Biochemist: The target is ribonuclease P protein component 4 from a Candidatus Woesearchaeota archaeon: MARYYRKPAKQQKLARERITELFSQATLRAQKQPELAKRYVILARKIGMKYKVRIPPELRRRFCRHCNAYWTSANSRIRLRKGMLVMYCLECRHFRRFRYK

The starting design is a 92-residue minibinder: MRERLIRFLERILERYKIIPENFFANGYDAARDFLEKLKRGSASRDEVREVVSIFEDLYDAARDGRIDGDDSEEMKADLKELIELLKEFRNQ

Structure prediction before any mutation:
């Protein structure tokens, strides 16, 4: 008896590649087409949820988890506190905090 | 001069790596690659111009208040010194 078995590792590898490509596209669109960049963030998050792949930390710092805006210097502000980076989203007025050393 | 640039660039890249890459003009990895080329003695003048532009954009964000907070004055000073070192390296 041989059953077709999904290969989660291959699917997850492909999902990571798609997420990376979508963030590259969001970067290209962020200045002139911010709504399109947002759509790429939304799609990347859906792919991550579907294939159980976390978006890498460096990419998680690029968008607002509340409203999906792709952050640029025009739609966000950064405050560097001792050991803490605070991102403020100008689109939805939510804060995101990241610890660093 | 090259050794001083290497040490300073490495320190700045490590300290500020938490800042989203969008504030580095999406060039953090390119600046990292340049650091490795400096260590090997293979860095080119064309690459210096790109790296200067990356850090000038970050400096401008701090100067304009898009990056602020307790550490932002130190960051501006670090970036100004780094940009000067990079320009000196390009000009030798």
């Amino acid at each position: 008896m041989a059953r077709y078995y999904r290969k989660p590792a291959k699917q997850q590898k492909l999902a990571r590649e798609r997420i990376t490509e979508l963030f590259s596209q969001a970067t290209l669109r962020a200045q002139k087409q911010p709504e399109l960049a947002k759509r790429y963030v939304i799609l990347a998050r859906k792919i991550g949820m579907k294939y159980k792949v976390r978006i890498p930390p460096e990419l998680r710092r690029r968008f607002c988890r509340h409203c999906n805006a792709y952050w640029t210097s025009a739609n966000s502000r950064i405050r560097l506190r001792k050991g803490m980076l605070v991102m403020y989203c100008l689109e939805c007025r939510h804060f995101r905090r990241f610890r660093y050393k | 001069m090259r050794e001083r640039l290497i040490r300073f660039l490495e320190r700045i890249l490590e300290r500020y790596k938490i800042i989203p890459e969008n504030f580095f003009a999406n060039g953090y990895d390119a600046a990292r690659d340049f650091l490795e080329k400096l260590k090997r003695g293979s860095a080119s003048r064309d690459e210096v111009r790109e790296v200067v532009s990356i850090f000038e954009d970050l400096y401008d964000a701090a100067r304009d208040g898009r990056i602020d907070g307790d550490d932002s004055e130190e960051m501006k000073a670090d970036l100004k010194e780094l940009i000067e070192l990079l320009k000196e390296f390009r000009n030798q």

How does it sit?

Structural biologist: The structures and binding outcomes here are all computed predictions, not measurements. Binder loop residues R66 to D71 make backbone hydrogen bonds to a target strand at I78 and L80, and binder D68 forms a salt bridge with target R79. In another binder loop, I19, P20 and F23 cover nonpolar target residues including I78 and L80, while E21 pairs with target R62.

Biochemist: True or false: relative to this start, K17->D with D68->R would favor binding.

Structural biologist: False; it is predicted to disfavor binding. Binder K17 only grazes target R61, but D68->R puts a positive charge opposite target R79. Repulsion is plausible, though the design has no reliable pose to inspect.

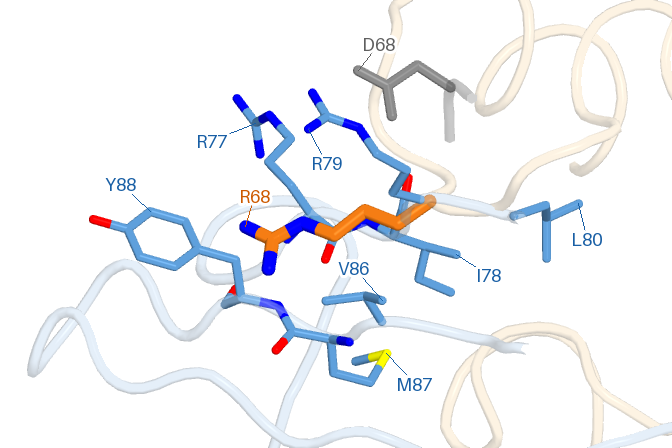
D68->R near target I78, R79 and L80, with the old side chain gray, the new one orange and target residues blue. Dashes in these pictures mark polar contacts in a single prediction; a bond that most other predictions lack is treated as absent in the text.

Biochemist: Can N22->L, F23->E and G69->I out-bind the current lead, still the starting design?

Structural biologist: No, the prediction falls short, with no dependable placement. In the lead, N22 hydrogen-bonds to the target's W71 backbone, F23 rests on target T72, S73 and I78, and G69 skims the strand. The lost bond, a charge beside I78 or crowding could each hurt.

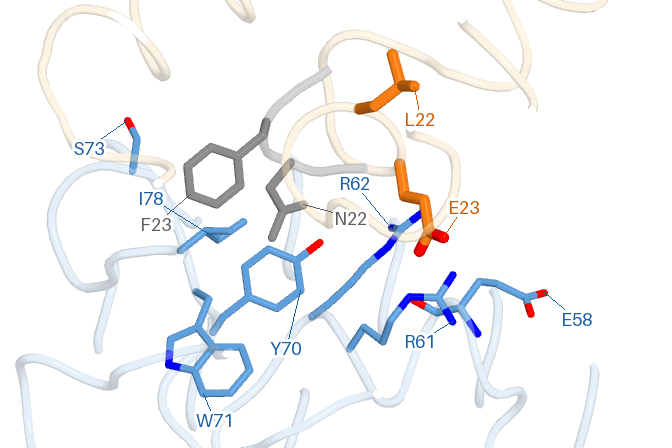
F23->E and N22->L near target W71, S73 and I78.

Biochemist: What verdict would you give R15->N, I19->V and I67->V?

Structural biologist: Unfavorable; predicted binding goes down, and the pose is uncertain. Binder R15 hardly reaches target Y100, whereas both isoleucines touch target L80, and I67 also meets I78. Valines may cover that patch less well, but no edit is isolated.

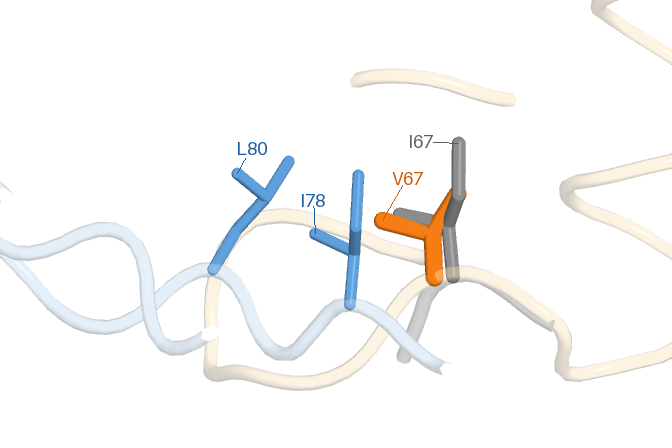
I67->V beside target I78 and L80.

Biochemist: Is the design with E21->R, F23->K and I67->F tighter or looser than the current lead?

Structural biologist: Looser, as modelled, with no settled pose. Arginine replaces the acid paired with target R62, lysine replaces a ring against target I78, and phenylalanine adds bulk by target L80. Any of these might fit poorly.

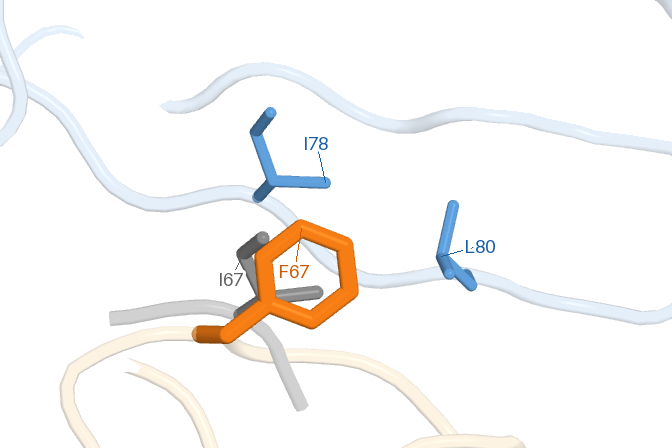
I67->F beside target I78 and L80.

Biochemist: True or false: P20->A with I67->L would favor binding.

Structural biologist: False; binding is expected to weaken. Binder P20 lies against target I78 and M87, and binder I67 against I78 and L80. Proline's rigidity or isoleucine's branching may matter, but there is no trustworthy new pose to check.

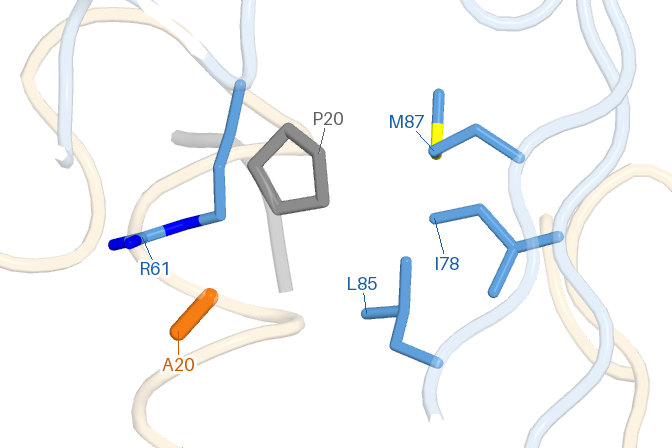
P20->A near target I78, L85 and M87.

Biochemist: Can N22->M with L58->I out-bind the current lead?

Structural biologist: Yes, it is predicted to, and it becomes the lead. Binder position 22 trades its hydrogen bond for packing against target R61, W71, L85, M87 and F98, a largely nonpolar patch suited to flexible methionine. Position 58 has no steady contact before or after, though it could contribute indirectly. Binder Y16 and E74 also engage target Y100 and K101, while binder I18 loses its bond to R61 and P20 leaves M87.

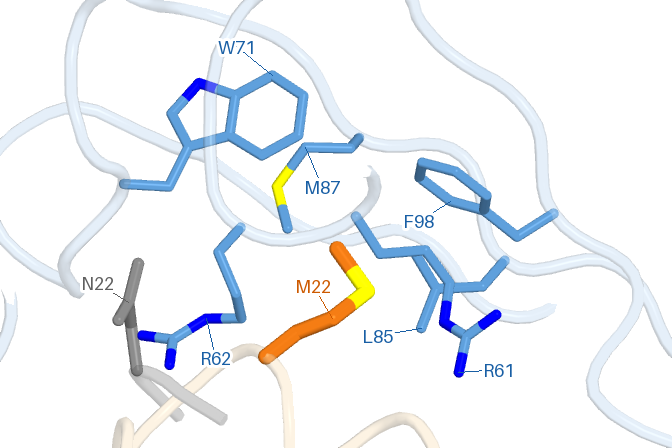
N22->M among target R61, W71, L85, M87 and F98.

Biochemist: Your verdict on R15->P with R66->Y?

Structural biologist: Strongly unfavorable; computed binding drops sharply, leaving no credible pose. Removing binder R15 might ease repulsion from target K101, but proline could disrupt the first helix. Binder R66 holds target I78 through its backbone, which tyrosine could in principle also do.

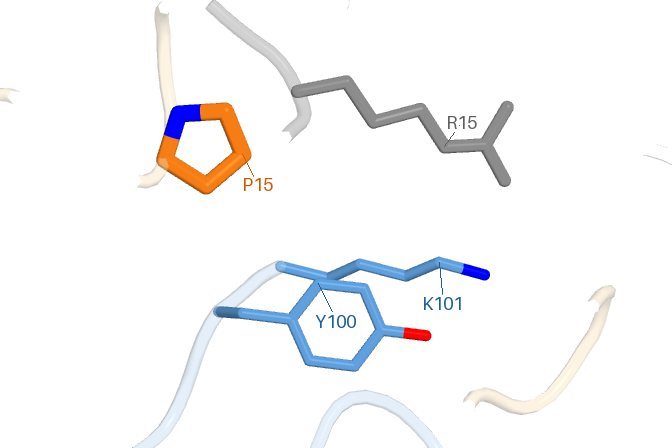
R15->P near target Y100 and K101.

Biochemist: Is R66->Y with D68->E tighter or looser?

Structural biologist: Looser, in the prediction. Both keep their backbone bonds, and binder E68 still pairs with target R79. Binder Y66 even adds packing and a hydrogen bond to target S76, while binder F23 leaves target S73. These contacts don't readily explain the decline.

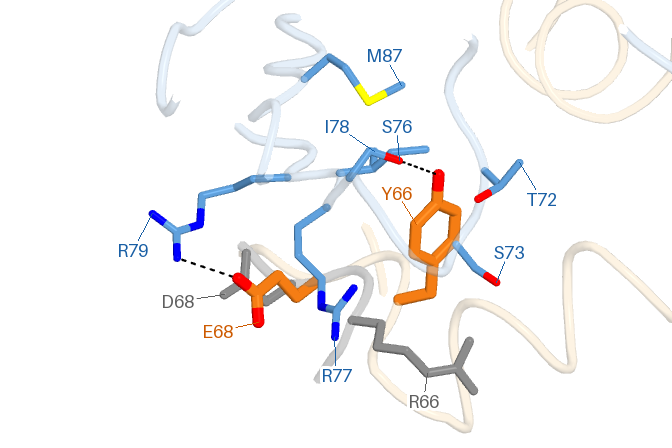
R66->Y and D68->E along target S73, S76, R77, I78 and R79.

Biochemist: True or false: R66->E, G69->T and M75->F would favor binding.

Structural biologist: False; predicted binding is far worse, and the placement is unresolved. In the lead, R66 bonds to the target strand, G69 brushes it and M75 leans on target L80. Reversed charge or extra bulk might disturb that pairing.

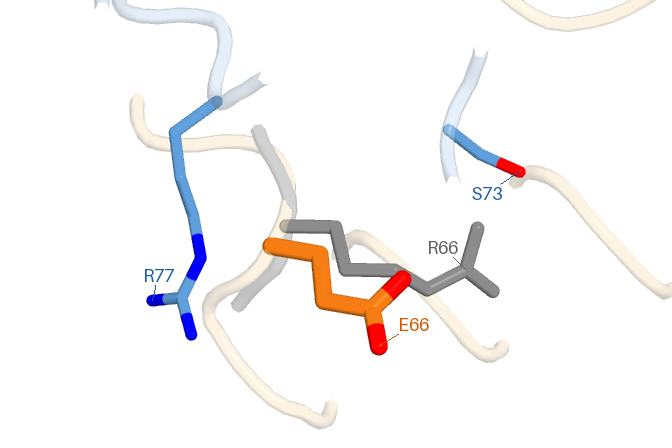
R66->E near target S73 and R77.

Biochemist: Can E21->R, M22->N and R66->A out-bind the current lead?

Structural biologist: No, the prediction is a tie, so the lead stays. Binder position 21 loses its salt bridge to target R61 and now sits by the like-charged R62. Binder N22 leaves the nonpolar patch for target T27, A30 and Q31, while A66 keeps the backbone bond to target I78. New backbone bonds from binder F23 to target S73 may offset the losses.

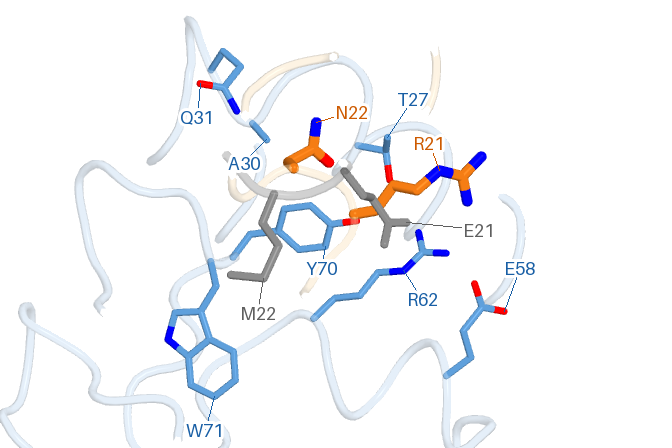
M22->N and E21->R near target T27, A30, Q31 and R62.

Biochemist: What verdict would you give F23->W, A25->Y and I67->F?

Structural biologist: Very unfavorable; modelled binding falls steeply, without a convincing pose. Binder F23 and I67 both touch target I78 in the lead, and A25 sits against target T27 and bonds to R62. Every replacement is larger, so crowding is a reasonable guess.

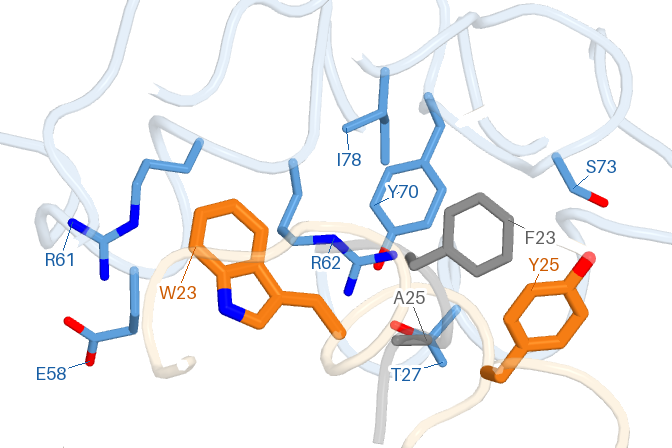
F23->W and A25->Y near target T27, R62, S73 and I78.

Biochemist: Tighter or looser with F24->Y, A25->P and D70->E?

Structural biologist: Tighter, as predicted, and this becomes the current lead. The pose shifts. Binder position 24, previously without a steady partner, lays its tyrosine against target T72, S73 and I78. Position 25 moves from target T27 to nestle against R62, Y70 and W71, with proline perhaps steadying the loop. Binder E70 keeps the backbone bond to target L80 and adds packing there, plus a hydrogen bond to the K82 backbone, plausibly through its longer reach. The credit can't be divided.

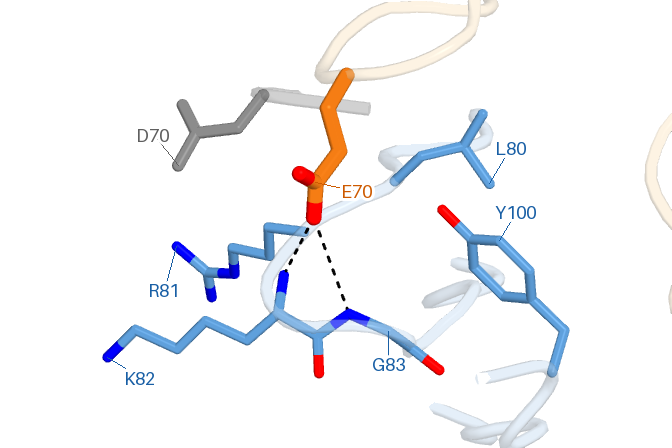
D70->E beside target L80, R81 and K82.

Biochemist: True or false: E21->V with D68->Y would favor binding.

Structural biologist: False; computed binding declines. The salt bridges to target R61 and R79 disappear and the pose moves. Binder V21 touches target R62, and Y68 lies on target I78 and R79 with its backbone bonds intact, but this packing apparently can't replace the charge pairs.

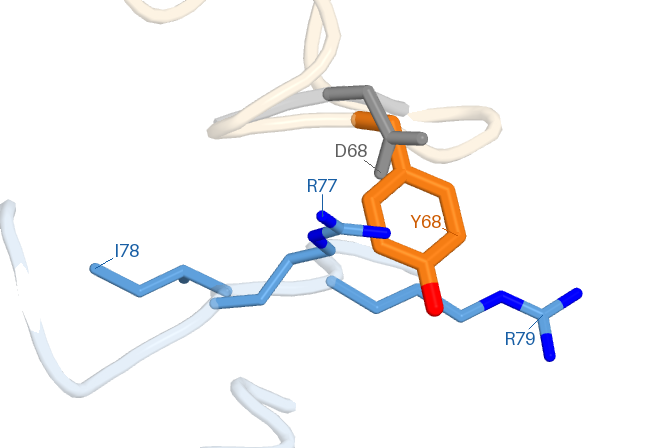
D68->Y beside target R77, I78 and R79.

Biochemist: Can D29->E with G69->V out-bind the current lead?

Structural biologist: No, it is predicted to tie, and neither edit is kept. Binder E29 retains the salt bridge to target R62 and adds packing there and on T27, while V69 presses on target L80, which glycine only grazed. However, hydrogen bonds from binder E70 to target L80 and binder D57 to target S73 vanish. Gains and losses may cancel.

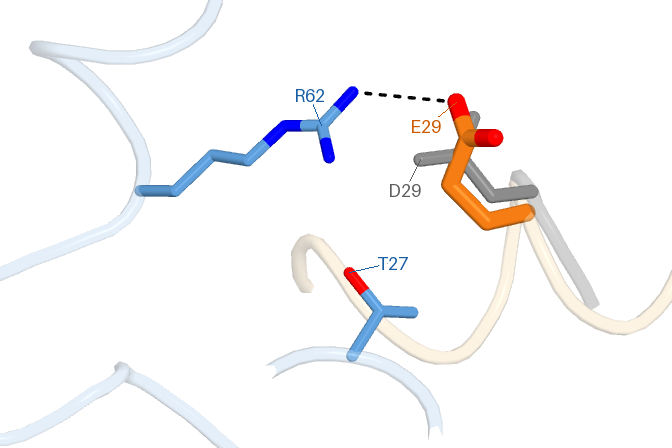
D29->E near target T27 and R62.

Biochemist: Your verdict on I19->V with V51->A?

Structural biologist: Favorable; predicted binding goes up, making this the current lead. Binder V19 touches target L85 and Y100 just as isoleucine did, and position 51, in the third helix, has no steady target contact either way. The contacts don't explain the gain.

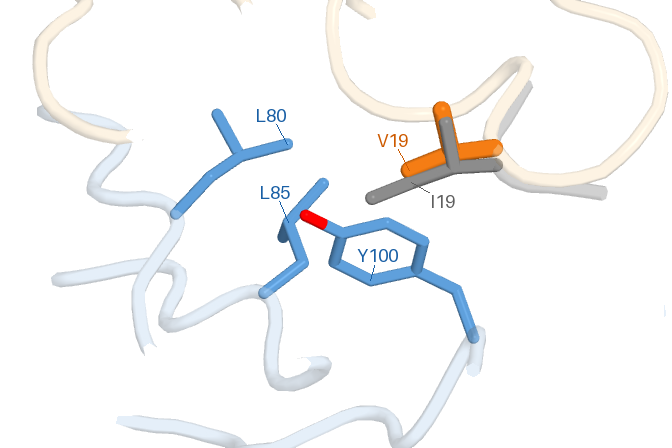
I19->V near target L80, L85 and Y100.

Biochemist: Is I54->V with G69->V tighter or looser?

Structural biologist: Looser, by prediction. Binder V54, in the third helix, only just reaches target Q31. V69 again settles on target L80, and the same hydrogen bonds from binder E70 and D57 are lost, although E21 and Y24 gain others. The repetition suggests that glycine allows a loop shape that valine strains.

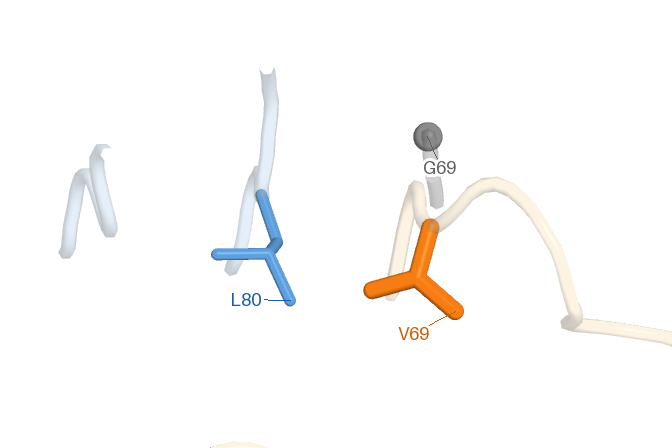
G69->V beside target L80.

Biochemist: True or false: R4->E, F23->M and S53->D would favor binding.

Structural biologist: False; binding is expected to be much weaker. None of these binder positions steadily contacts the target in the lead, and M23 merely brushes target R62 and I78. Yet the pose shifts, and binder V19 loses its packing on target L85 and Y100, as E21 does on target R61. The cause may be indirect, through the loop's shape or the new charges on the helices.

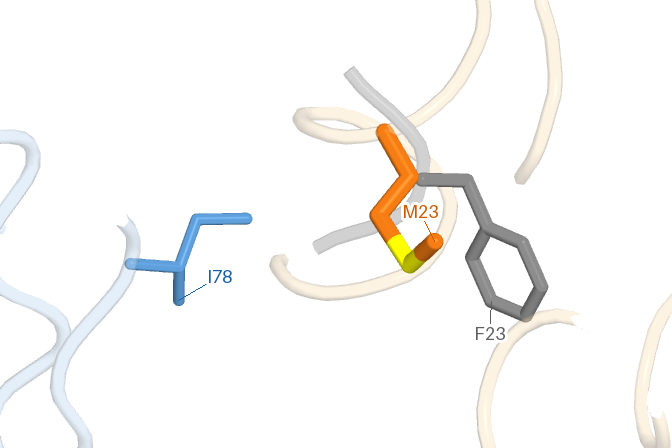
F23->M near target I78.

Biochemist: Which design is best overall?

Structural biologist: The one carrying I19->V, N22->M, F24->Y, A25->P, V51->A, L58->I and D70->E. It is predicted to bind far better than the start, with a confidently modelled interface.

Its sequence is: MRERLIRFLERILERYKIVPEMFYPNGYDAARDFLEKLKRGSASRDEVREAVSIFEDIYDAARDGRIDGEDSEEMKADLKELIELLKEFRNQ

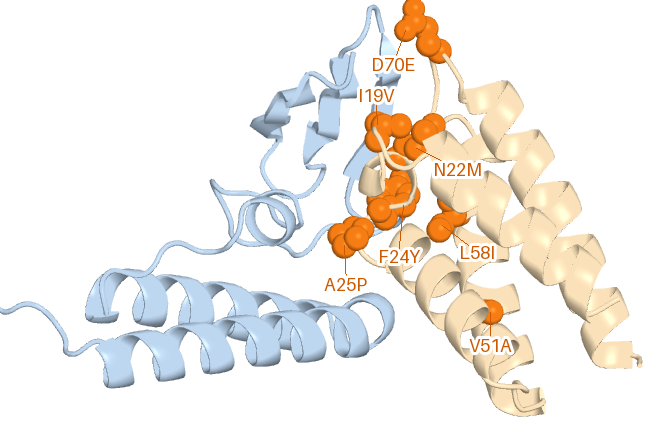
The final complex, with the target pale blue, the binder pale orange and side chains that differ from the start as orange spheres.

Biochemist: So what does this target want from a binder?

Structural biologist: The predictions favor a loop whose backbone, at binder positions 66, 68 and 70, pairs with target I78 and L80, with isoleucine at 67 and glycine at 69. They favor acids facing the target's basic residues: binder E21 with R61, D29 with R62, D68 with R79 and D71 with K101, plus E70 reaching the K82 backbone. The other loop supplies mostly nonpolar cover, with binder V19 on target L85 and Y100, M22 on L80, Y24 on I78, and P25 on Y70 and W71.

They disfavor designs that drop the acid at binder position 68, replace I67, put proline in the first helix or add several bulky rings at once. Because every edit came with others, these are tendencies rather than rules for single residues.